# Fitting a helical minibinder to a Campylobacterales VapC toxin

The site on this Campylobacterales VapC family toxin, part of a type II toxin-antitoxin system, posed a mixed chemical problem. Aromatic and aliphatic side chains from its helices lay beside loops rich in charges and exposed backbone. A binder had to cover the greasy surface without leaving polar groups buried and unpaired.

Target sequence: MNKYILDTDIVSYLWDKKSAHHHKVVEHLNYLNDDDIVGISVISIYELTYGMDSFKNEELKAIFKNALEFLQNDQDTNIFSLDANGATFFSQLKLQYKKATGITAKDAKKNDLDLVIASISMGQEAILISNDGIFKRLAELEPKFKYENWLN

Starting binder, 93 residues: NDISDNKELAKEFPLDSFIWAFKFVFSSDFDEEKIVKFSRLLLDIIIKLKKNKKYSDAFPLEIFDSLADIVNSDDVDIDDLIKLAEKYKKKVS

Co-folded model of the target and the binder:
């Protein structure tokens, strides 16, 4: 049994039928074992909530926020949460990334959200699925971080 | 061993269609009243599909296939999307 954490762009391709990415995502999901777990990180909920709060129309905002709350509360949502084990992984990844890239401490801060996502994946013993190039770099630096790009 | 012959849909989880709906609406520039009406219809459909085991494995794709055909047309008409969403809301009632 494996756990897969999909970023929200990967998830959206399941319904973007005309995209070349759609067929790639569906193909990978079809090769998974029946008992494999698929979901998103809690960080994706933070990002979705900010996106919904960015709607100017208050009724539109309320419609989406109410639906998200309902779907989270009434079902197994497969949301992978942050825990204390992730803190150590976050620190290790950030130090390795800063050393490998030579970026300043200030510029490294721009990657903190992606580093938290990777640390959640490591703490949950999951495989992160994303097309963001930072994760390929992190997986090269830290073998315990498992990553796949399903769009390639 | 007929799993490959059945062509089952990809694995689902509760928030998958919600994420698509959000990204579609967030990137749209349709008339405000019409996008609100469409979003209400679409999210009501998503909630009913996710709660109803009868539809959990196959029916969401039929709805989104139809929506994708309209969305990927050269001239997307929000009124056509609303009409389609009204049709599917009736089917899942």

Every structure and outcome here was computed, and no binding was measured. Each mutant was built from and compared with the working design, the best one up to that point, which was initially the starting binder. All substitutions were in the binder.

## p.Glu32Arg + p.Ser39Thr

Following p.Glu32Arg + p.Ser39Thr, the complex showed severely impaired predicted binding. In the binder's second helix, Glu32 had hydrogen-bonded to target Asn57, and Ser39 had rested against target Phe64. The mutant could not be placed reliably. Charge reversal may have spoiled the hydrogen bond, or threonine's extra methyl may have crowded the ring, but the effects were not separated.

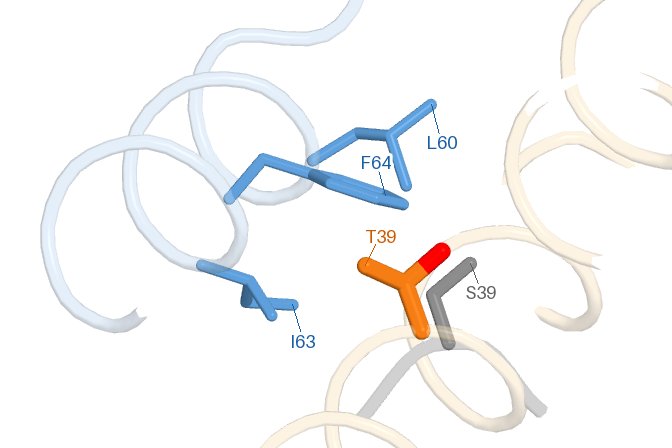
Close-up of p.Ser39Thr laid onto the earlier pose near target Leu60, Ile63 and Phe64, with the old side chain gray, the new one orange and target residues blue. Only one of the repeated predictions is pictured each time, with dashes for its possible hydrogen bonds; some don't hold up in repeat predictions, and the text doesn't count them.

## p.Trp20Asn

With p.Trp20Asn, predicted binding weakened sharply. Trp20, in the binder's first helix, had lain against target Trp15, and no dependable pose emerged without it. A small polar amide probably could not replace the broad surface of an indole ring.

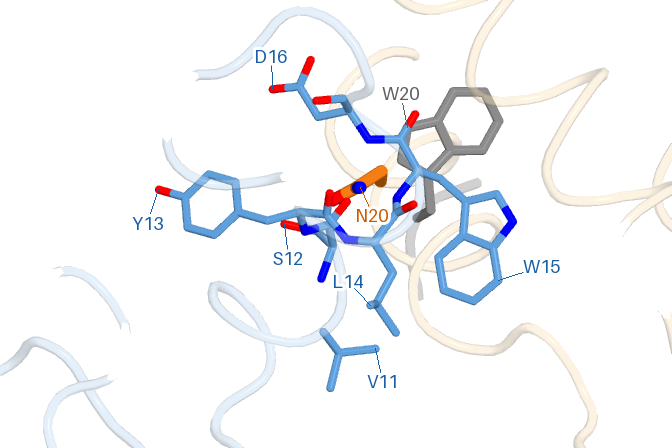
The p.Trp20Asn substitution overlaid on the earlier pose, beside the target stretch from Val11 to Asp16.

## p.Ile19Ser

The short version for p.Ile19Ser: likely much worse binding, by prediction. Ile19 had reached from the binder's first helix in among target Thr8, Val11, Ile40 and Leu48. The mutant's position was uncertain, but serine would be expected to underfill this largely nonpolar pocket and bury a hydroxyl there.

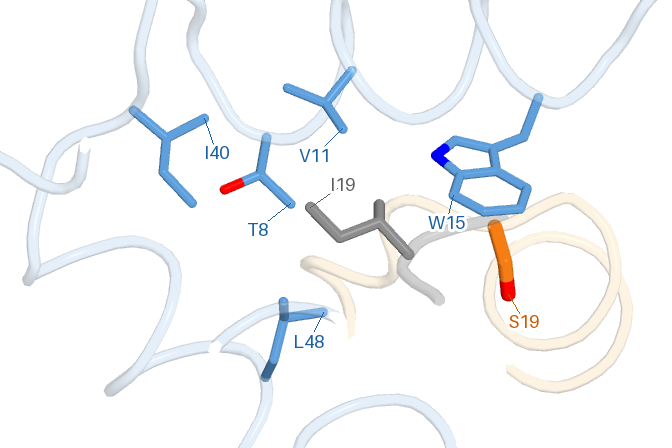
The p.Ile19Ser substitution with target Thr8, Val11, Trp15, Ile40 and Leu48.

## p.Asp65Asn

The binder bearing p.Asp65Asn was predicted to engage the target far less tightly than the working design did. Asp65, in the binder's third helix, had formed a salt bridge with target Lys17, and the mutant gave no trustworthy complex. Asparagine has nearly the same shape as aspartate, so the missing charge was the likeliest cause.

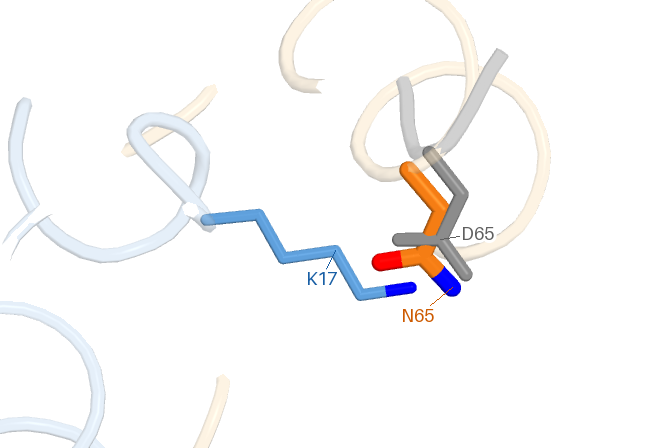
The p.Asp65Asn substitution laid onto the earlier pose next to target Lys17.

## p.Phe13Gln

What p.Phe13Gln did to predicted binding was weaken it greatly. Phe13, in the binder's first helix, had covered target Val11, Asn78 and the stretch from Val38 to Ile40. The mutant's placement was unresolved. A flexible, polar glutamine was presumably a poor substitute for a flat ring on this mostly hydrophobic patch.

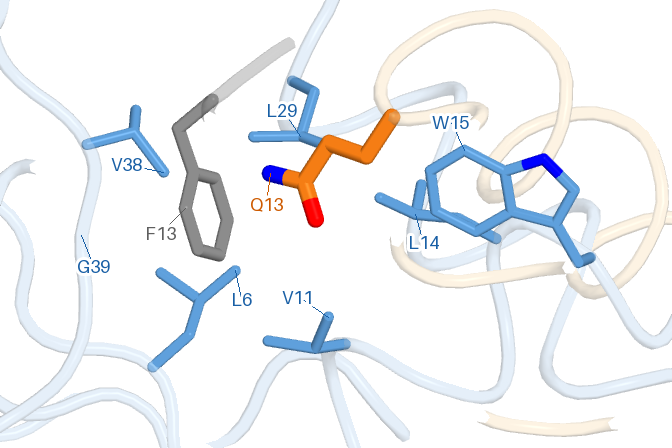
The p.Phe13Gln substitution on the earlier pose, with target residues including Val11, Trp15, Val38 and Gly39.

## p.Asp69Tyr + p.Asn72Asp

Carrying p.Asp69Tyr + p.Asn72Asp, the binder formed a modelled interaction much weaker than that of the working design. Both third-helix positions had met target Lys18, Asp69 through a salt bridge and Asn72 through close contact. No reliable arrangement was found afterward. The new aspartate apparently did not compensate for the one removed, though either substitution could have done the damage.

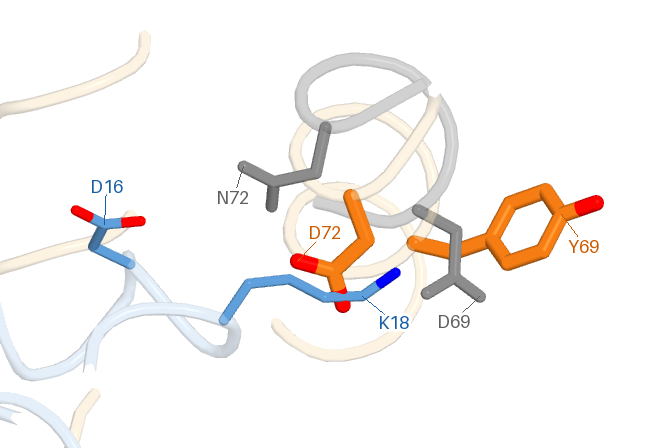
The p.Asp69Tyr + p.Asn72Asp pair overlaid on the earlier pose near target Asp16 and Lys18.

## p.Lys11Gly

Following p.Lys11Gly, the complex showed heavily impaired predicted binding. Lys11, in the binder's first helix, had touched target Leu32, Asp36 and Val38 and hydrogen-bonded to the backbone of target Asn33, Asp34 and Asp36. Glycine kept no lasting contact. Binder Leu9 gained contact with target Leu29, and binder Lys50 a salt bridge to target Asp74, but these seemed insufficient to replace the grip on the loop. Glycine may also have loosened the helix.

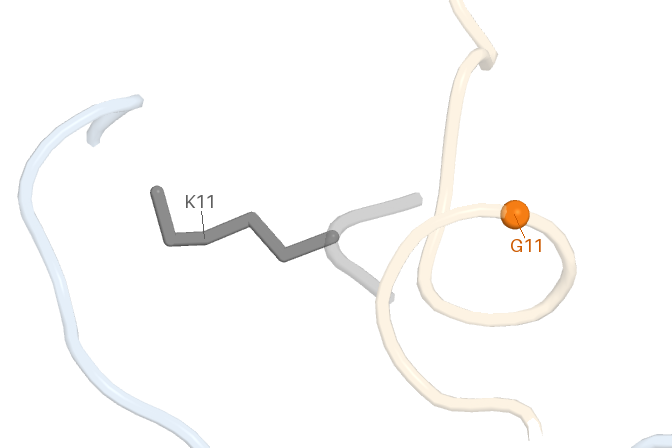
The p.Lys11Gly substitution with the old binder laid onto the new pose, where no target residue was close enough to draw.

## p.Ala10Phe + p.Ser17Asp

With p.Ala10Phe + p.Ser17Asp, computed binding fell steeply. These small residues of the binder's first helix had sat against target Leu29 and Trp15, respectively. The mutant lacked a credible pose. A bulky ring in a close fit and a carboxylate against an indole were both plausible, unseparated causes.

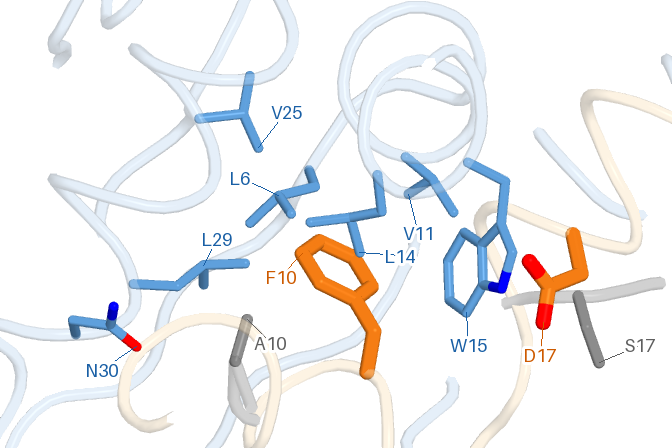
The p.Ala10Phe + p.Ser17Asp pair on the earlier pose, with target residues including Leu14, Trp15, Leu29 and Asn30.

## p.Phe22Met

The short version for p.Phe22Met: a prediction of much worse binding. In the binder's first helix, methionine reached the same target residues as phenylalanine had: Leu48, Gly51, Met52, Phe55 and Phe64. Elsewhere, some contacts formed while others disappeared, including that of binder Ile19 with target Ile40. The contacts did not explain so large a drop. A rigid ring may fill this aromatic pocket better than a flexible thioether.

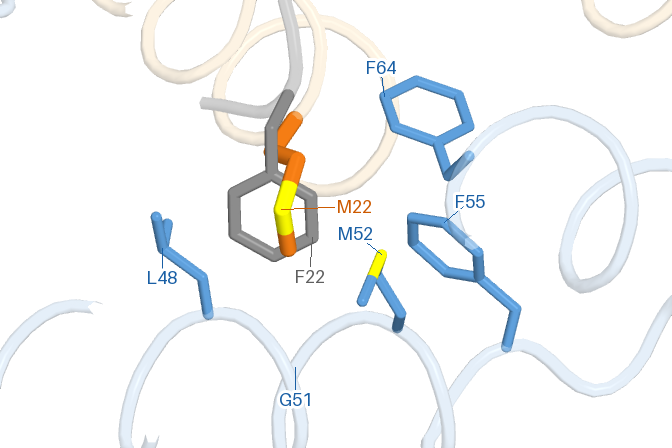
The p.Phe22Met substitution among target Leu48, Gly51, Met52, Phe55 and Phe64.

## p.Leu15Gln + p.Arg40Leu

The binder bearing p.Leu15Gln + p.Arg40Leu was modelled as engaging the target far less tightly than the working design did. Leu15, in its first helix, had nestled against target Leu68, Leu71 and Ile79. Arg40, in its second, had paired with target Glu59 and leaned on Ile63. The mutant had no convincing placement. Adding an amide to a greasy patch and removing an ion pair could each have contributed.

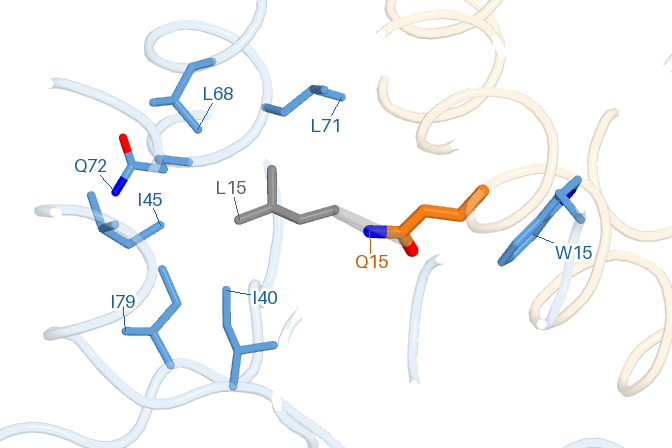
The p.Leu15Gln substitution laid onto the earlier pose, with target residues including Ile40, Leu68, Leu71 and Ile79.

## p.Lys51Met

What p.Lys51Met did to computed binding was weaken it severely. Lys51, in the binder's second helix, had run along target Phe70 and formed a salt bridge with target Asp74. No secure pose remained. Methionine can mimic lysine's nonpolar stem but not its charged tip, which suggested that the charge mattered.

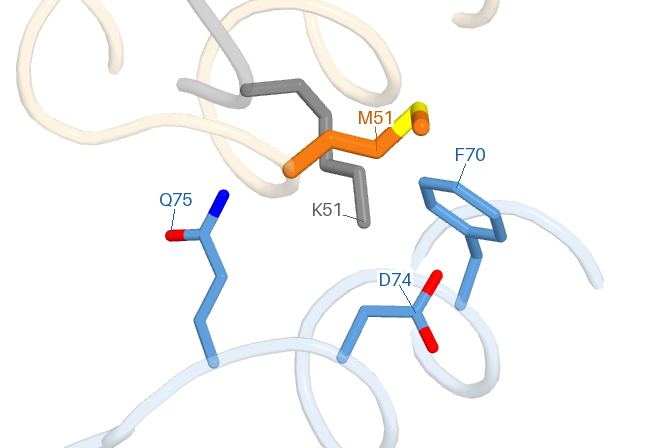
The p.Lys51Met substitution overlaid on the earlier pose by target Phe70, Asp74 and Gln75.

## p.Ala21Val + p.Leu43Met

Carrying p.Ala21Val + p.Leu43Met, the binder formed a predicted interaction that roughly matched that of the working design. In its first helix, Val21 made fuller contact with target Phe64, which alanine had only grazed. In its second, Met43 kept leucine's contacts with target Ile63, Phe64 and Ala67. Gains elsewhere came with losses. This surface seemed to tolerate the nonpolar pair without rewarding it, and the starting binder remained the working design.

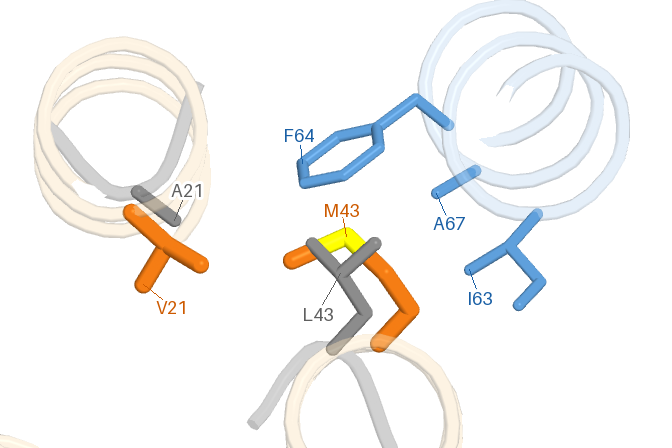
The p.Ala21Val + p.Leu43Met pair with target Ile63, Phe64 and Ala67.

## p.Arg40His

Following p.Arg40His, the complex showed greatly impaired predicted binding. The mutant could not be positioned with confidence. Histidine is shorter than arginine and mostly neutral, so it probably could not sustain the salt bridge to target Glu59 while lying across Ile63. The earlier leucine at this position had also lacked that reach and charge.

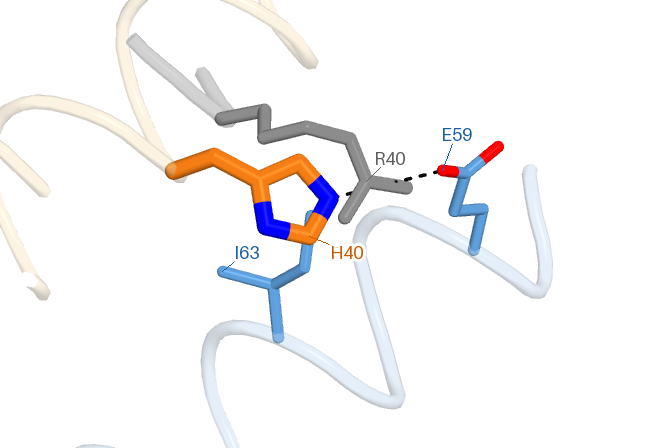
The p.Arg40His substitution beside target Glu59 and Ile63.

## p.Pro14Val + p.Asp16Glu

With p.Pro14Val + p.Asp16Glu, modelled binding weakened drastically. In the binder's first helix, Pro14 had fitted against target Gln75, Asp76 and Thr77, while Asp16 had touched target Trp15. The resulting complex was too uncertain to interpret. Losing proline could have altered the local backbone, or the longer acid could have fitted poorly beside the indole.

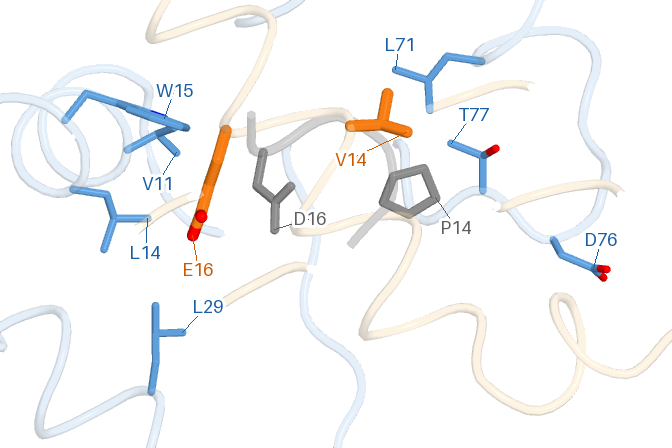
The p.Pro14Val + p.Asp16Glu pair with target residues including Trp15, Leu71, Asp76 and Thr77.

## p.Glu8Gln

The short version for p.Glu8Gln: likely better binding, by prediction. Glu8, in the binder's first helix, had only brushed target Asn30. Glutamine lay against target Leu29 and Asn30 and hydrogen-bonded to target Asp34 and the Leu32 backbone. An amide can donate hydrogen bonds and carries no negative charge, which plausibly suited this acidic loop.

Nearby contacts shifted too. Binder Leu9 and Glu12 met target Leu29, and binder Ile3 reached target Trp15. Binder Lys11 lost its bonds to the backbone of target Asn33 and Asp36, and binder Phe13 left target Val11. This mutant became the working design.

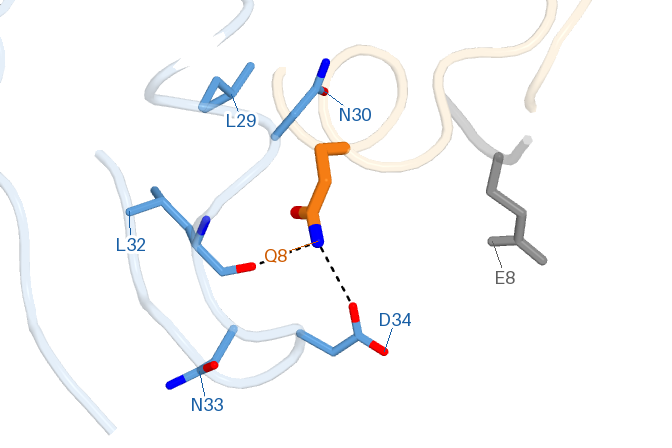
The p.Glu8Gln substitution with the old binder laid onto the new pose, near target Leu29, Asn30, Leu32, Asn33 and Asp34.

## p.Asp16Thr + p.Ile35Leu

The binder bearing p.Asp16Thr + p.Ile35Leu was predicted to engage the target more tightly than the working design did. In that design, binder Asp16 had contacted target Leu14 and Trp15, hydrogen-bonding to the latter. Threonine instead settled against target Val11 and Leu14. In the binder's second helix, Leu35 only skimmed target Leu60, as isoleucine had.

Binder Asn6 gained contact with target Asn30 and a hydrogen bond to the target Val26 backbone. Binder Gln8 exchanged its bond to the target Leu32 backbone for nonpolar contact with that residue. Neutral, methyl-bearing threonine may suit its aliphatic neighbors better than an acid, consistent with the earlier glutamate mutant, but neither substitution was tested alone. Both were carried forward.

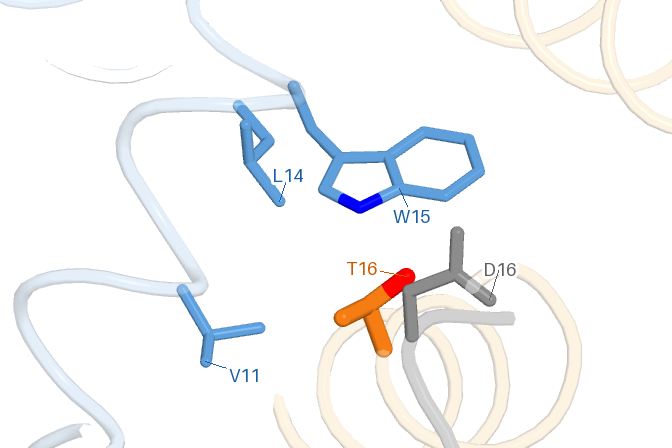
The p.Asp16Thr substitution with target Val11, Leu14 and Trp15.

## The resulting design

The best design overall carried p.Glu8Gln + p.Asp16Thr + p.Ile35Leu. It was predicted to bind far better than the starting binder, with a confidently modelled interface.

Final sequence: NDISDNKQLAKEFPLTSFIWAFKFVFSSDFDEEKLVKFSRLLLDIIIKLKKNKKYSDAFPLEIFDSLADIVNSDDVDIDDLIKLAEKYKKKVS

Several unchanged residues had new roles. Binder Phe13 now lay against target Trp15, and binder Lys11 no longer held the acidic loop, where Gln8 bonded to the backbone of target Asn33 and Asp36. Binder Lys50 had replaced Lys51 as the charged partner of target Asp74.

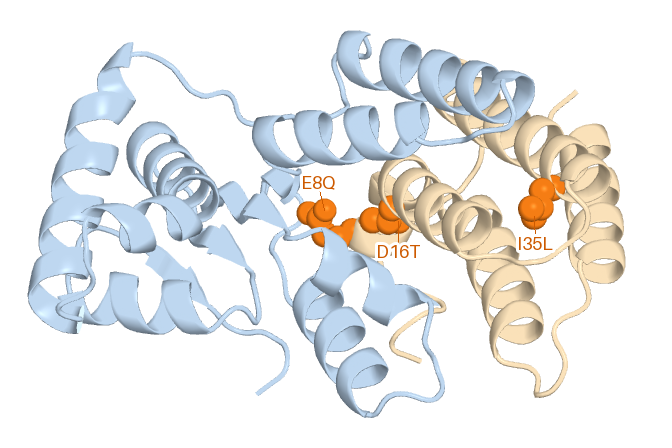
The whole final complex, with the target pale blue, the binder pale orange and side chains that differ from the start as orange spheres.

## What this target wants from a binder

The predictions favored a nonpolar core along the binder's first helix: aromatic rings at positions 13, 20 and 22, and a branched aliphatic residue at 19. Binder Phe18, Val25 and Phe26 extended that core across the target surface around Phe55 and Phe64, although they were never varied.

Around the core, the predictions favored complementary charges: binder Arg40 facing target Glu59, binder Asp65 facing target Lys17, and lysine near target Asp74. They preferred a neutral amide at binder position 8, beside the target's acidic loop. Threonine at binder position 16 also looked suitable, though its support came only from a paired change.

The predictions argued against putting polar residues in place of the core's hydrophobes, trading binder Phe22 for methionine, neutralizing salt-bridging side chains, or placing glycine at position 11 of the starting binder.